Fitting a nanobody to Methylobacterium nitrate reductase

How does a binder fit a surface where greasy side chains, charges of both signs and exposed backbone lie side by side? That is the problem at this site, formed mostly by helices and loops, on a sequence from Methylobacterium nitrate reductase. The binder is a 115-residue nanobody. Every structure here, and every verdict on binding, is computed rather than measured.

Target sequence: MFHSLKALRARANAQAASRKDLTERTRRILALAEEDALSVNEIACADPGCPDVETVILLMLAGRPTRAVKIAKPMETVTEADILEAACGTEPR

Starting nanobody: QLQLVESGGGLVQAGGSMRLSCAASRNIIRYFVGWHRQAPGKQRELVAKINRDVSVYADSVKGRFTISRDNTKNTVYLQMNSLKVEDTAVYYCAAGTLRSDDVYWGQGTQVTVSS

Predicted starting complex, target first:
Amino acid sequence: MFHSLKALRARANAQAASRKDLTERTRRILALAEEDALSVNEIACADPGCPDVETVILLMLAGRPTRAVKIAKPMETVTEADILEAACGTEPR
Amino acid sequence: QLQLVESGGGLVQAGGSMRLSCAASRNIIRYFVGWHRQAPGKQRELVAKINRDVSVYADSVKGRFTISRDNTKNTVYLQMNSLKVEDTAVYYCAAGTLRSDDVYWGQGTQVTVSS
């Protein structure tokens, strides 16, 4: 336990930095307004046979219901293309 | 509300290049815009999508196609290089925003690549 305290703290710091970075990038890529809010979290993957984590971005656009954008990757590996694909679907009906 | 008009399609020989344009009836700065295509007997598929300065591409066109936008002209472009016969399709422009569930489609432009 004590030998892992330094590792746990470093991991927590890395996640906070990744969350901040991803938050800033998401606001820019999606052109969110000042009144729009978002939160970025990592959660365990819920799919069968998927032990990995996934990134969840909650988009709280003013005047719209909260929307969850899920990306099946750890926050550190999320790219700008991932954000655009997950949040901005134009798929045919 | 939003009208999209595609242009620039036509007949081109394999290995050639072509640029498609998607003109919007109003400012599209807050819109994400995609190019889709549908070949005879096939399902419509995404080719490329852009929002602000971030672009994504289908694997089959990466390195050959480039999507871009000119917000001063309310226009999105698809530059298609190294064209192949399998790129033959009707190409459609589509646009939407995060603020609405609506997706707007153009009428399509035919691209025919001959060997």
């Amino acid at each position: 336990m004590f030998h892992s305290l330094k590792a746990l703290r470093a991991r927590a710091n890395a996640q906070a930095a990744s969350r901040k970075d991803l938050t800033e990038r998401t606001r820019r890529i999606l052109a969110l307004a000042e009144e729009d809010a978002l939160s970025v979290n990592e959660i365990a993957c819920a799919d069968p046979g998927c032990p990995d984590v996934e990134t969840v971005i909650l988009l709280m656009l003013a005047g719209r219901p909260t929307r969850a954008v899920k990306i099946a990757k750890p926050m550190e590996t999320v790219t700008e293309a991932d954000i655009l694909e997950a949040a901005c679907g134009t798929e045919p009906r | 509300q939003l009208q999209l008009v595609e242009s620039g399609g036509g007949l081109v020989q394999a290995g050639g290049s072509m640029r498609l344009s998607c003109a919007a009836s109003r400012n599209i700065i807050r819109y994400f815009v995609g190019w889709h295509r549908q070949a005879p007997g096939k399902q419509r598929e995404l080719v490329a999508k852009i929002n602000r300065d971030v672009s994504v591409y289908a694997d089959s066109v990466k390195g050959r196609f480039t999507i871009s936008r000119d917000n001063t002209k309310n226009t999105v472009y698809l530059q298609m290089n190294s064209l192949k016969v399998e790129d033959t399709a009707v190409y459609y422009c589509a646009a939407g925003t995060l603020r609405s569930d609506d997706v707007y489609w153009g009428q399509g432009t035919q691209v025919t690549v001959s060997s």

Numbering runs sequentially along each chain, not by an antibody scheme. Each candidate is made from and compared with the baseline, the best design so far.

Problem: Binder L98, in CDR3, rests against target L30. Does the L98→W variant lose affinity?

Solution: Yes, predicted affinity is lost, and leucine stays. The candidate has no reliable bound structure, so its contacts are unknown, though the indole may be too bulky here.

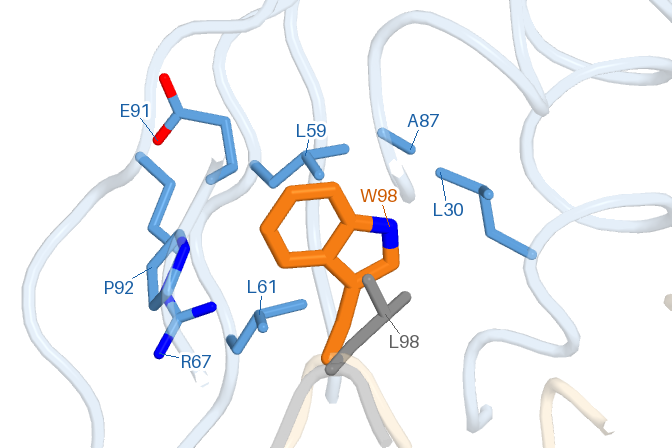
L98→W near target L30, L59 and L61, with the old side chain gray, the new one orange and target residues blue. In every panel, a dashed line is a polar contact in that particular model; the text follows the consensus of the predictions, so the two can differ.

Problem: Binder R99, in CDR3, forms a salt bridge with target D36 and touches target L61. Can you tell whether R99→I gains or loses affinity?

Solution: It loses predicted affinity and is dropped. Its placement on the target is uncertain, but isoleucine offers a carboxylate neither charge nor a hydrogen bond, which may explain the loss.

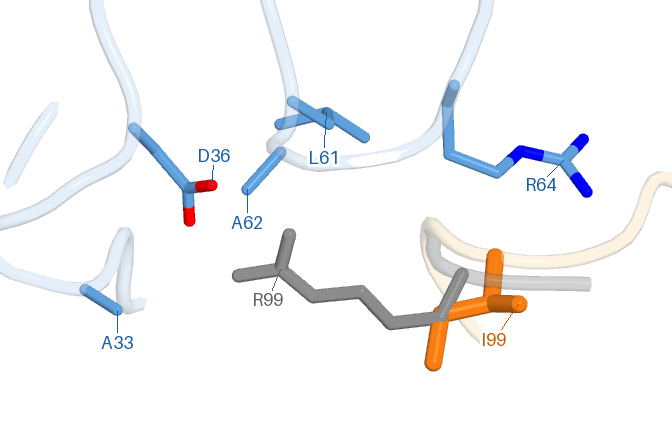
R99→I near target D36 and L61.

Problem: Binder I50, in CDR2, only grazes target L84. If we make I50→V, do we lose affinity?

Solution: No, predicted affinity is about the same, and the baseline stands. Valine also just brushes target L84, suggesting that the missing carbon does little. The contacts of binder F32 with target G89 and binder R52 with target R28 loosen at no evident cost.

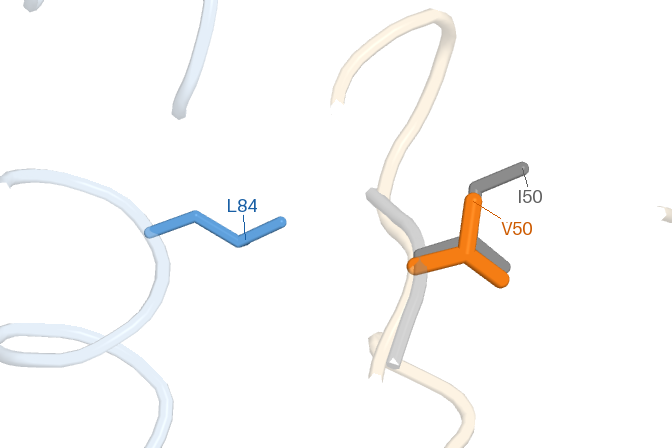
I50→V beside target L84.

Problem: Binder R52, in CDR2, hydrogen-bonds to the backbone of target R28 and lies against target R28 and A31. What is your call on R52→Q: keep, cut or indifferent?

Solution: Keep; predicted binding improves, and this becomes the baseline. Glutamine sits against target I29 and A31, while binder R30 gains a hydrogen bond to the backbone of target A31 and binder K49 reaches target L84. A smaller, neutral residue probably sits more easily beside the positive target R28.

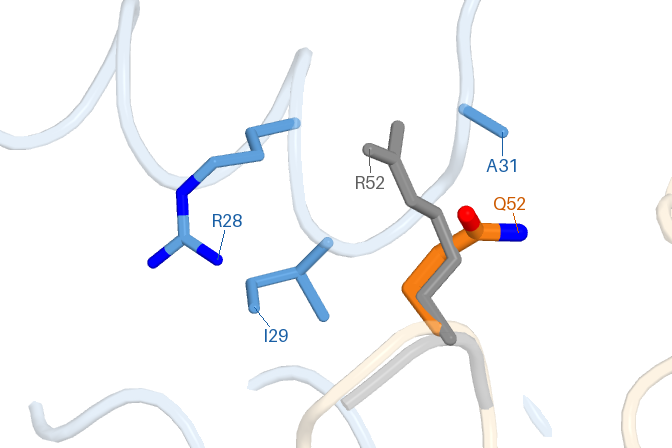
R52→Q near target R28, I29 and A31.

Problem: Binder D53, in CDR2, makes a salt bridge with target R28. What happens to affinity when D53→E is introduced?

Solution: Computed affinity falls, so aspartate stays. Glutamate keeps the bridge and adds packing against target R28, and binder R99 gains a backbone hydrogen bond with target R64, but binder R30 loses its bond to target A31. The charge is unchanged, so the extra length may be shifting the loops.

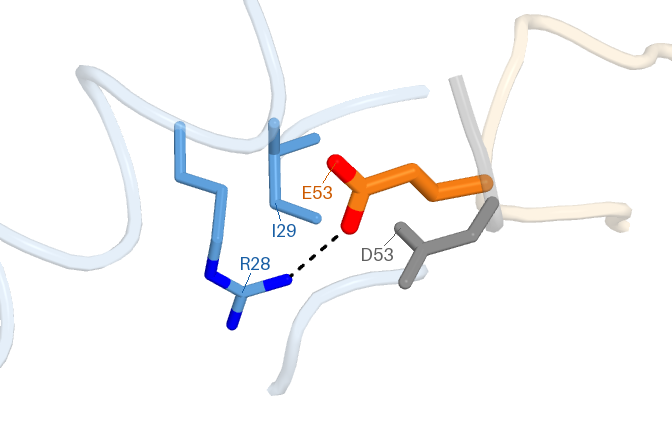
D53→E near target R28 and I29.

Problem: Binder N51, in CDR2, hydrogen-bonds to the backbone of target I29. Does the N51→R variant lose affinity?

Solution: Yes, modelled affinity is lost, and the candidate is set aside. Arginine bonds to the backbone of target I29 and L30 and leans on target L30 and L84, while binder R30 loses its bond to target A31. Placing a charge among leucines may cost more than the added contacts repay.

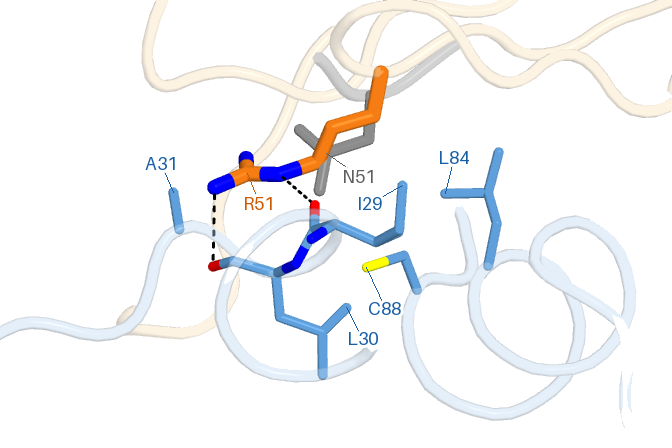
N51→R near target I29, L30 and L84.

Problem: Binder K49, in CDR2, lies along target L84 and C88 and hydrogen-bonds to the latter's backbone. Can you tell whether K49→S gains or loses affinity?

Solution: It loses a great deal of predicted affinity, so lysine stays. No trustworthy complex emerges. Serine is plausibly too short to reach the target backbone.

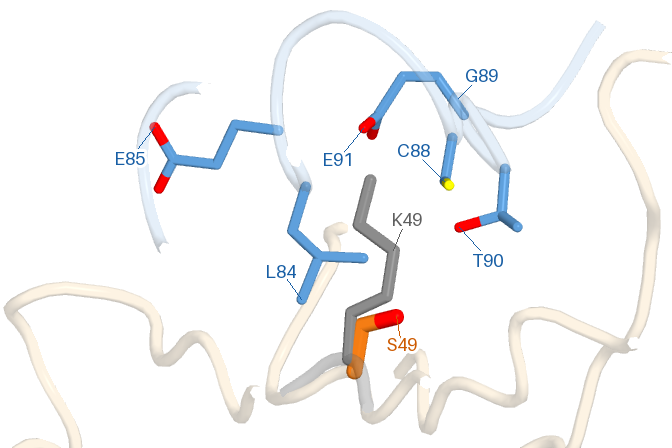
K49→S, laid onto the baseline's pose, near target L84 and C88.

Problem: Binder V103, in CDR3, has no consistent contact with the target. If we make V103→Q, do we lose affinity?

Solution: No, predicted affinity is roughly kept, and the baseline is unchanged. Glutamine touches target T90 and hydrogen-bonds to the backbone of target E91, but the bond from binder R30 to target A31 disappears. The gains and the loss may cancel.

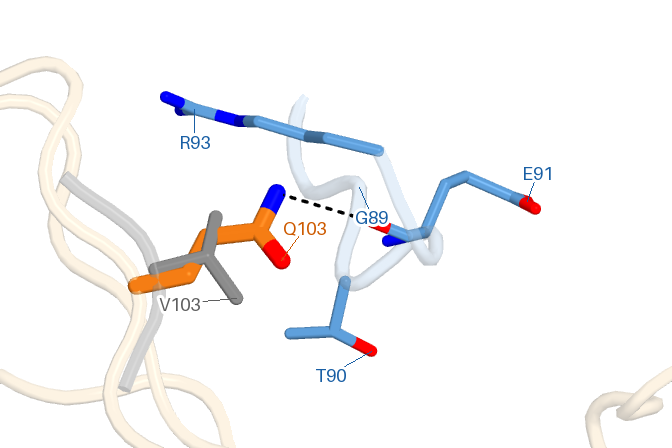
V103→Q near target T90 and E91.

Problem: In the current baseline, binder R99 of CDR3 holds its salt bridge with target D36. What is your call on R99→Y: keep, cut or indifferent?

Solution: Keep; computed binding improves, and the mutation joins R52→Q in the baseline. Tyrosine hydrogen-bonds to target D36 and the backbone of target A33, and presses against target D36 and L61. Positive charge is apparently unnecessary: a ring with a hydroxyl supplies both packing and the polar partner that isoleucine cannot.

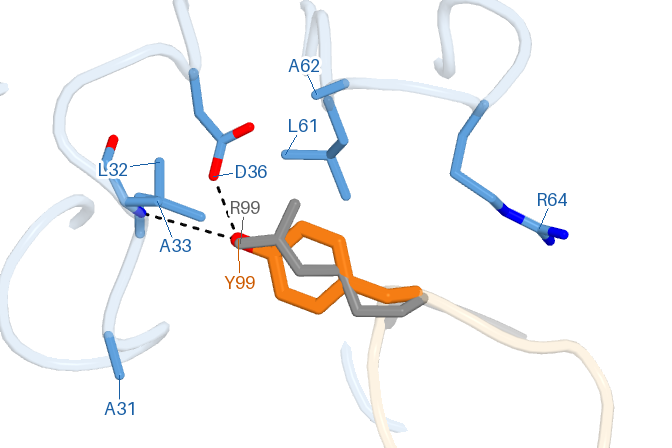
R99→Y near target A33, D36 and L61.

Problem: Binder N51, in CDR2, still bonds to the backbone of target I29. What happens to affinity when N51→M is introduced?

Solution: Predicted affinity rises, and the mutation is carried forward. Methionine trades the hydrogen bond for packing against target I29 and L30, while binder Q52 loses touch with target A31. This greasy patch seems to suit a flexible nonpolar chain better than asparagine or arginine.

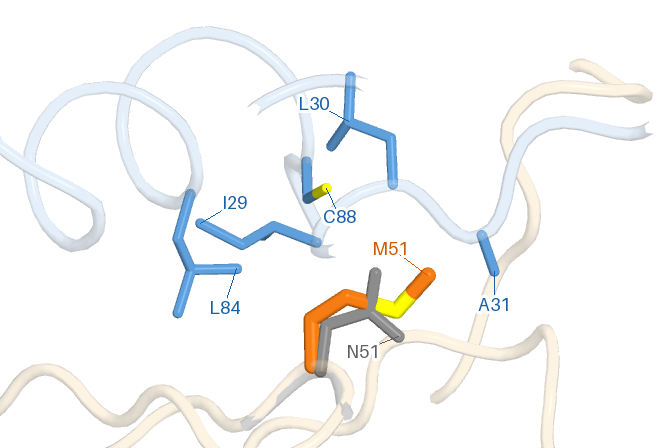
N51→M near target I29, L30 and L84.

Problem: Binder F32, in CDR1, covers target C88, G89 and T90. Does the F32→Y variant lose affinity?

Solution: No, modelled affinity is about preserved, and phenylalanine stays. Tyrosine keeps those contacts and adds a hydrogen bond to the backbone of target G89. Two contacts present in this baseline vanish, perhaps offsetting it: the backbone bond between binder D101 and target R93, and the packing of binder V103 against target T90.

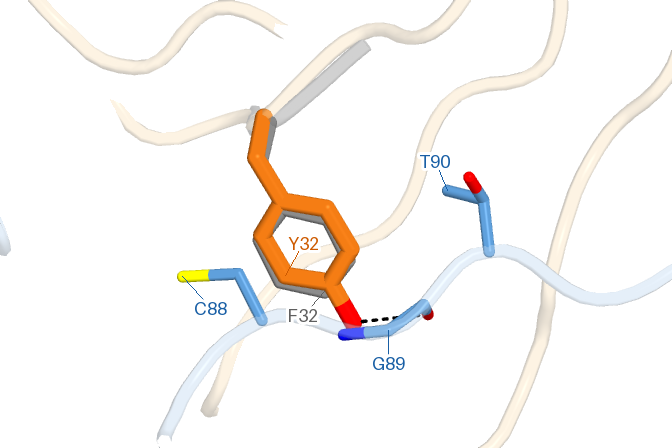
F32→Y near target C88, G89 and T90.

Problem: Binder Q52, in CDR2, now rests on target I29. Can you tell whether Q52→T gains or loses affinity?

Solution: Neither; predicted affinity is essentially unchanged, and glutamine stays. Threonine touches target I29 and bonds to its backbone. Binder R30 swaps its bond to target A31 for contact with target A33, while binder M51 loses its packing with target I29 and binder D101 with target R93. Either neutral polar residue seems to serve here.

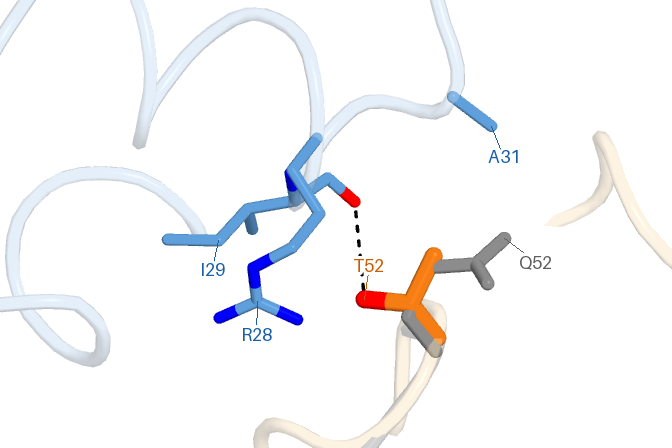
Q52→T near target R28, I29 and A31.

Problem: Binder L98, in CDR3, now nestles against target L30 and L61. If we make L98→Y, do we lose affinity?

Solution: Yes, predicted affinity falls sharply, and leucine is retained. Tyrosine touches target L30, L32, L59 and L61 and makes a backbone hydrogen bond with target R67. But binder Y99 gives up its bonds to target A33 and D36, gaining packing and a backbone bond with target R64, and binder K49 no longer packs against target C88. The larger ring probably disturbs its neighbour, a size problem consistent with the tryptophan result.

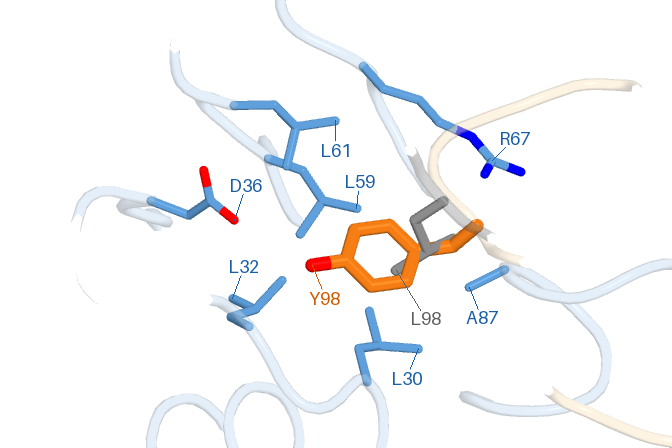
L98→Y near target L30, L32, L59, L61 and R67.

Problem: Binder S100, in CDR3, makes only glancing contact with target R64. What is your call on S100→E: keep, cut or indifferent?

Solution: Indifferent; computed binding is flat, and serine stays. Glutamate also merely skims target R64, forming no salt bridge, and binder D101 loses its packing against target R93. Having an opposite charge nearby is apparently not enough.

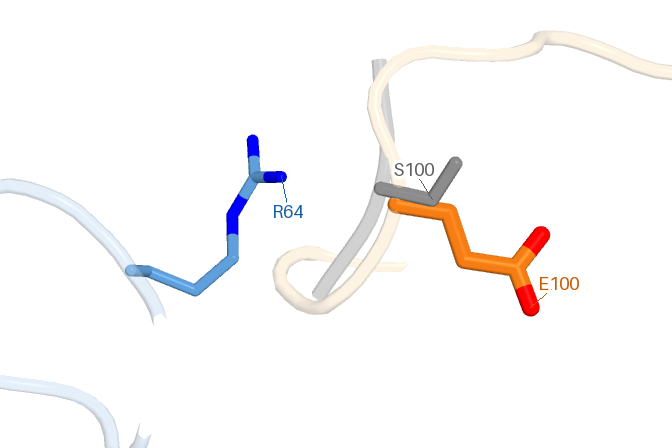
S100→E beside target R64.

Problem: Binder K49, in CDR2, still contacts target L84 and C88 and bonds to the latter's backbone. What happens to affinity when K49→N is introduced?

Solution: Predicted affinity holds about steady, and the baseline keeps lysine. Asparagine loses the packing but preserves the hydrogen bond. Binder A94 meets target T90, while the bonds of binder Y99 to target A33 and binder D101 to target R93 lapse. Set beside serine, this suggests that reaching the backbone of target C88 matters more than charge.

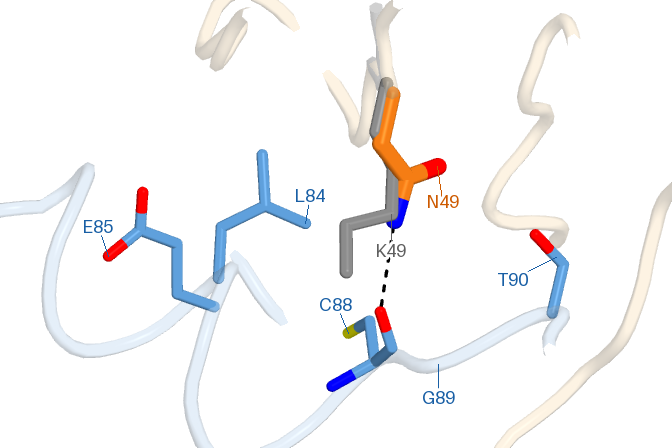
K49→N near target L84, C88 and T90.

Problem: Binder D53, in CDR2, pairs with target R28 but also sits near the like charge of target E80. Does the D53→P variant lose affinity?

Solution: Yes, affinity is predicted to drop, and aspartate remains. Proline makes no lasting target contact, binder M51 and Q52 both leave target I29, and binder Y99 loses its bond to target A33. Removing the salt bridge and constraining the loop probably outweigh any relief from repulsion.

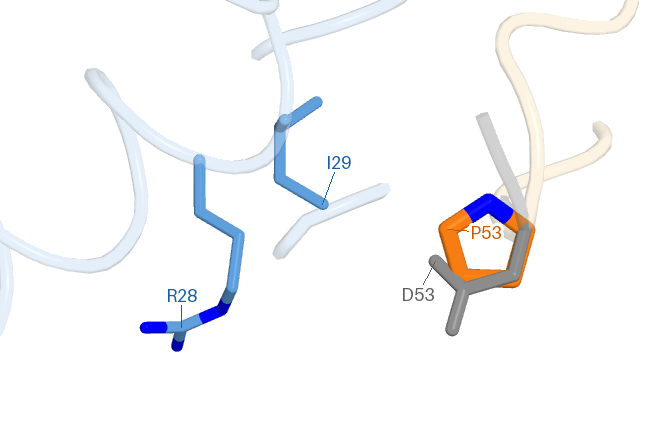
D53→P near target R28 and I29.

Problem: Binder D101, in CDR3, forms a salt bridge with target R64 and meets target R93 through packing and a backbone hydrogen bond. Can you tell whether D101→E gains or loses affinity?

Solution: Neither; modelled affinity is much the same, and the baseline stands. Glutamate keeps the salt bridge and loses the contacts with target R93, which suggests that those are dispensable.

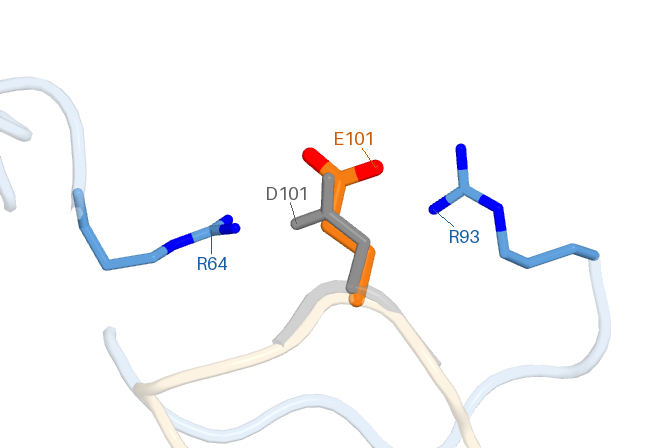
D101→E near target R64 and R93.

The best design overall is N51→M + R52→Q + R99→Y. It is predicted to bind far better than the start, with moderate confidence in the modelled interface.

Final nanobody: QLQLVESGGGLVQAGGSMRLSCAASRNIIRYFVGWHRQAPGKQRELVAKIMQDVSVYADSVKGRFTISRDNTKNTVYLQMNSLKVEDTAVYYCAAGTLYSDDVYWGQGTQVTVSS

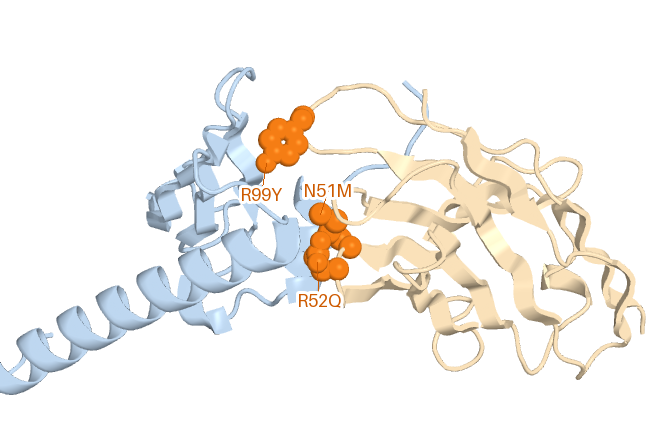
The final complex, with the target pale blue, the binder pale orange and the side chains of N51→M + R52→Q + R99→Y as orange spheres.

So what does this target want from a binder? In CDR2, the predictions favor nonpolar methionine at 51 against target I29 and L30, a neutral polar residue at 52, and aspartate at 53 facing target R28. Binder position 49 does best with a side chain that can hydrogen-bond to the backbone of target C88, as lysine and asparagine do. In CDR3, they favor leucine at 98 against target L30 and L61 and tyrosine at 99 bonding to target D36, and they accept either acid at 101 opposite target R64.

Around these, phenylalanine or tyrosine at binder position 32 covers target C88 to T90. Binder V54 and V56 lie on the helix around target L84, and binder framework residues H36 and W105 meet target T90 and P92, though no candidate tests those positions.

On the binder, the predictions argue against large rings at 98, isoleucine at 99, serine at 49, arginine at 51 or 52, and glutamate or proline at 53. They favor side chains that match the local size and polarity while leaving their neighbours' bonds intact, rather than those that simply touch more of the target.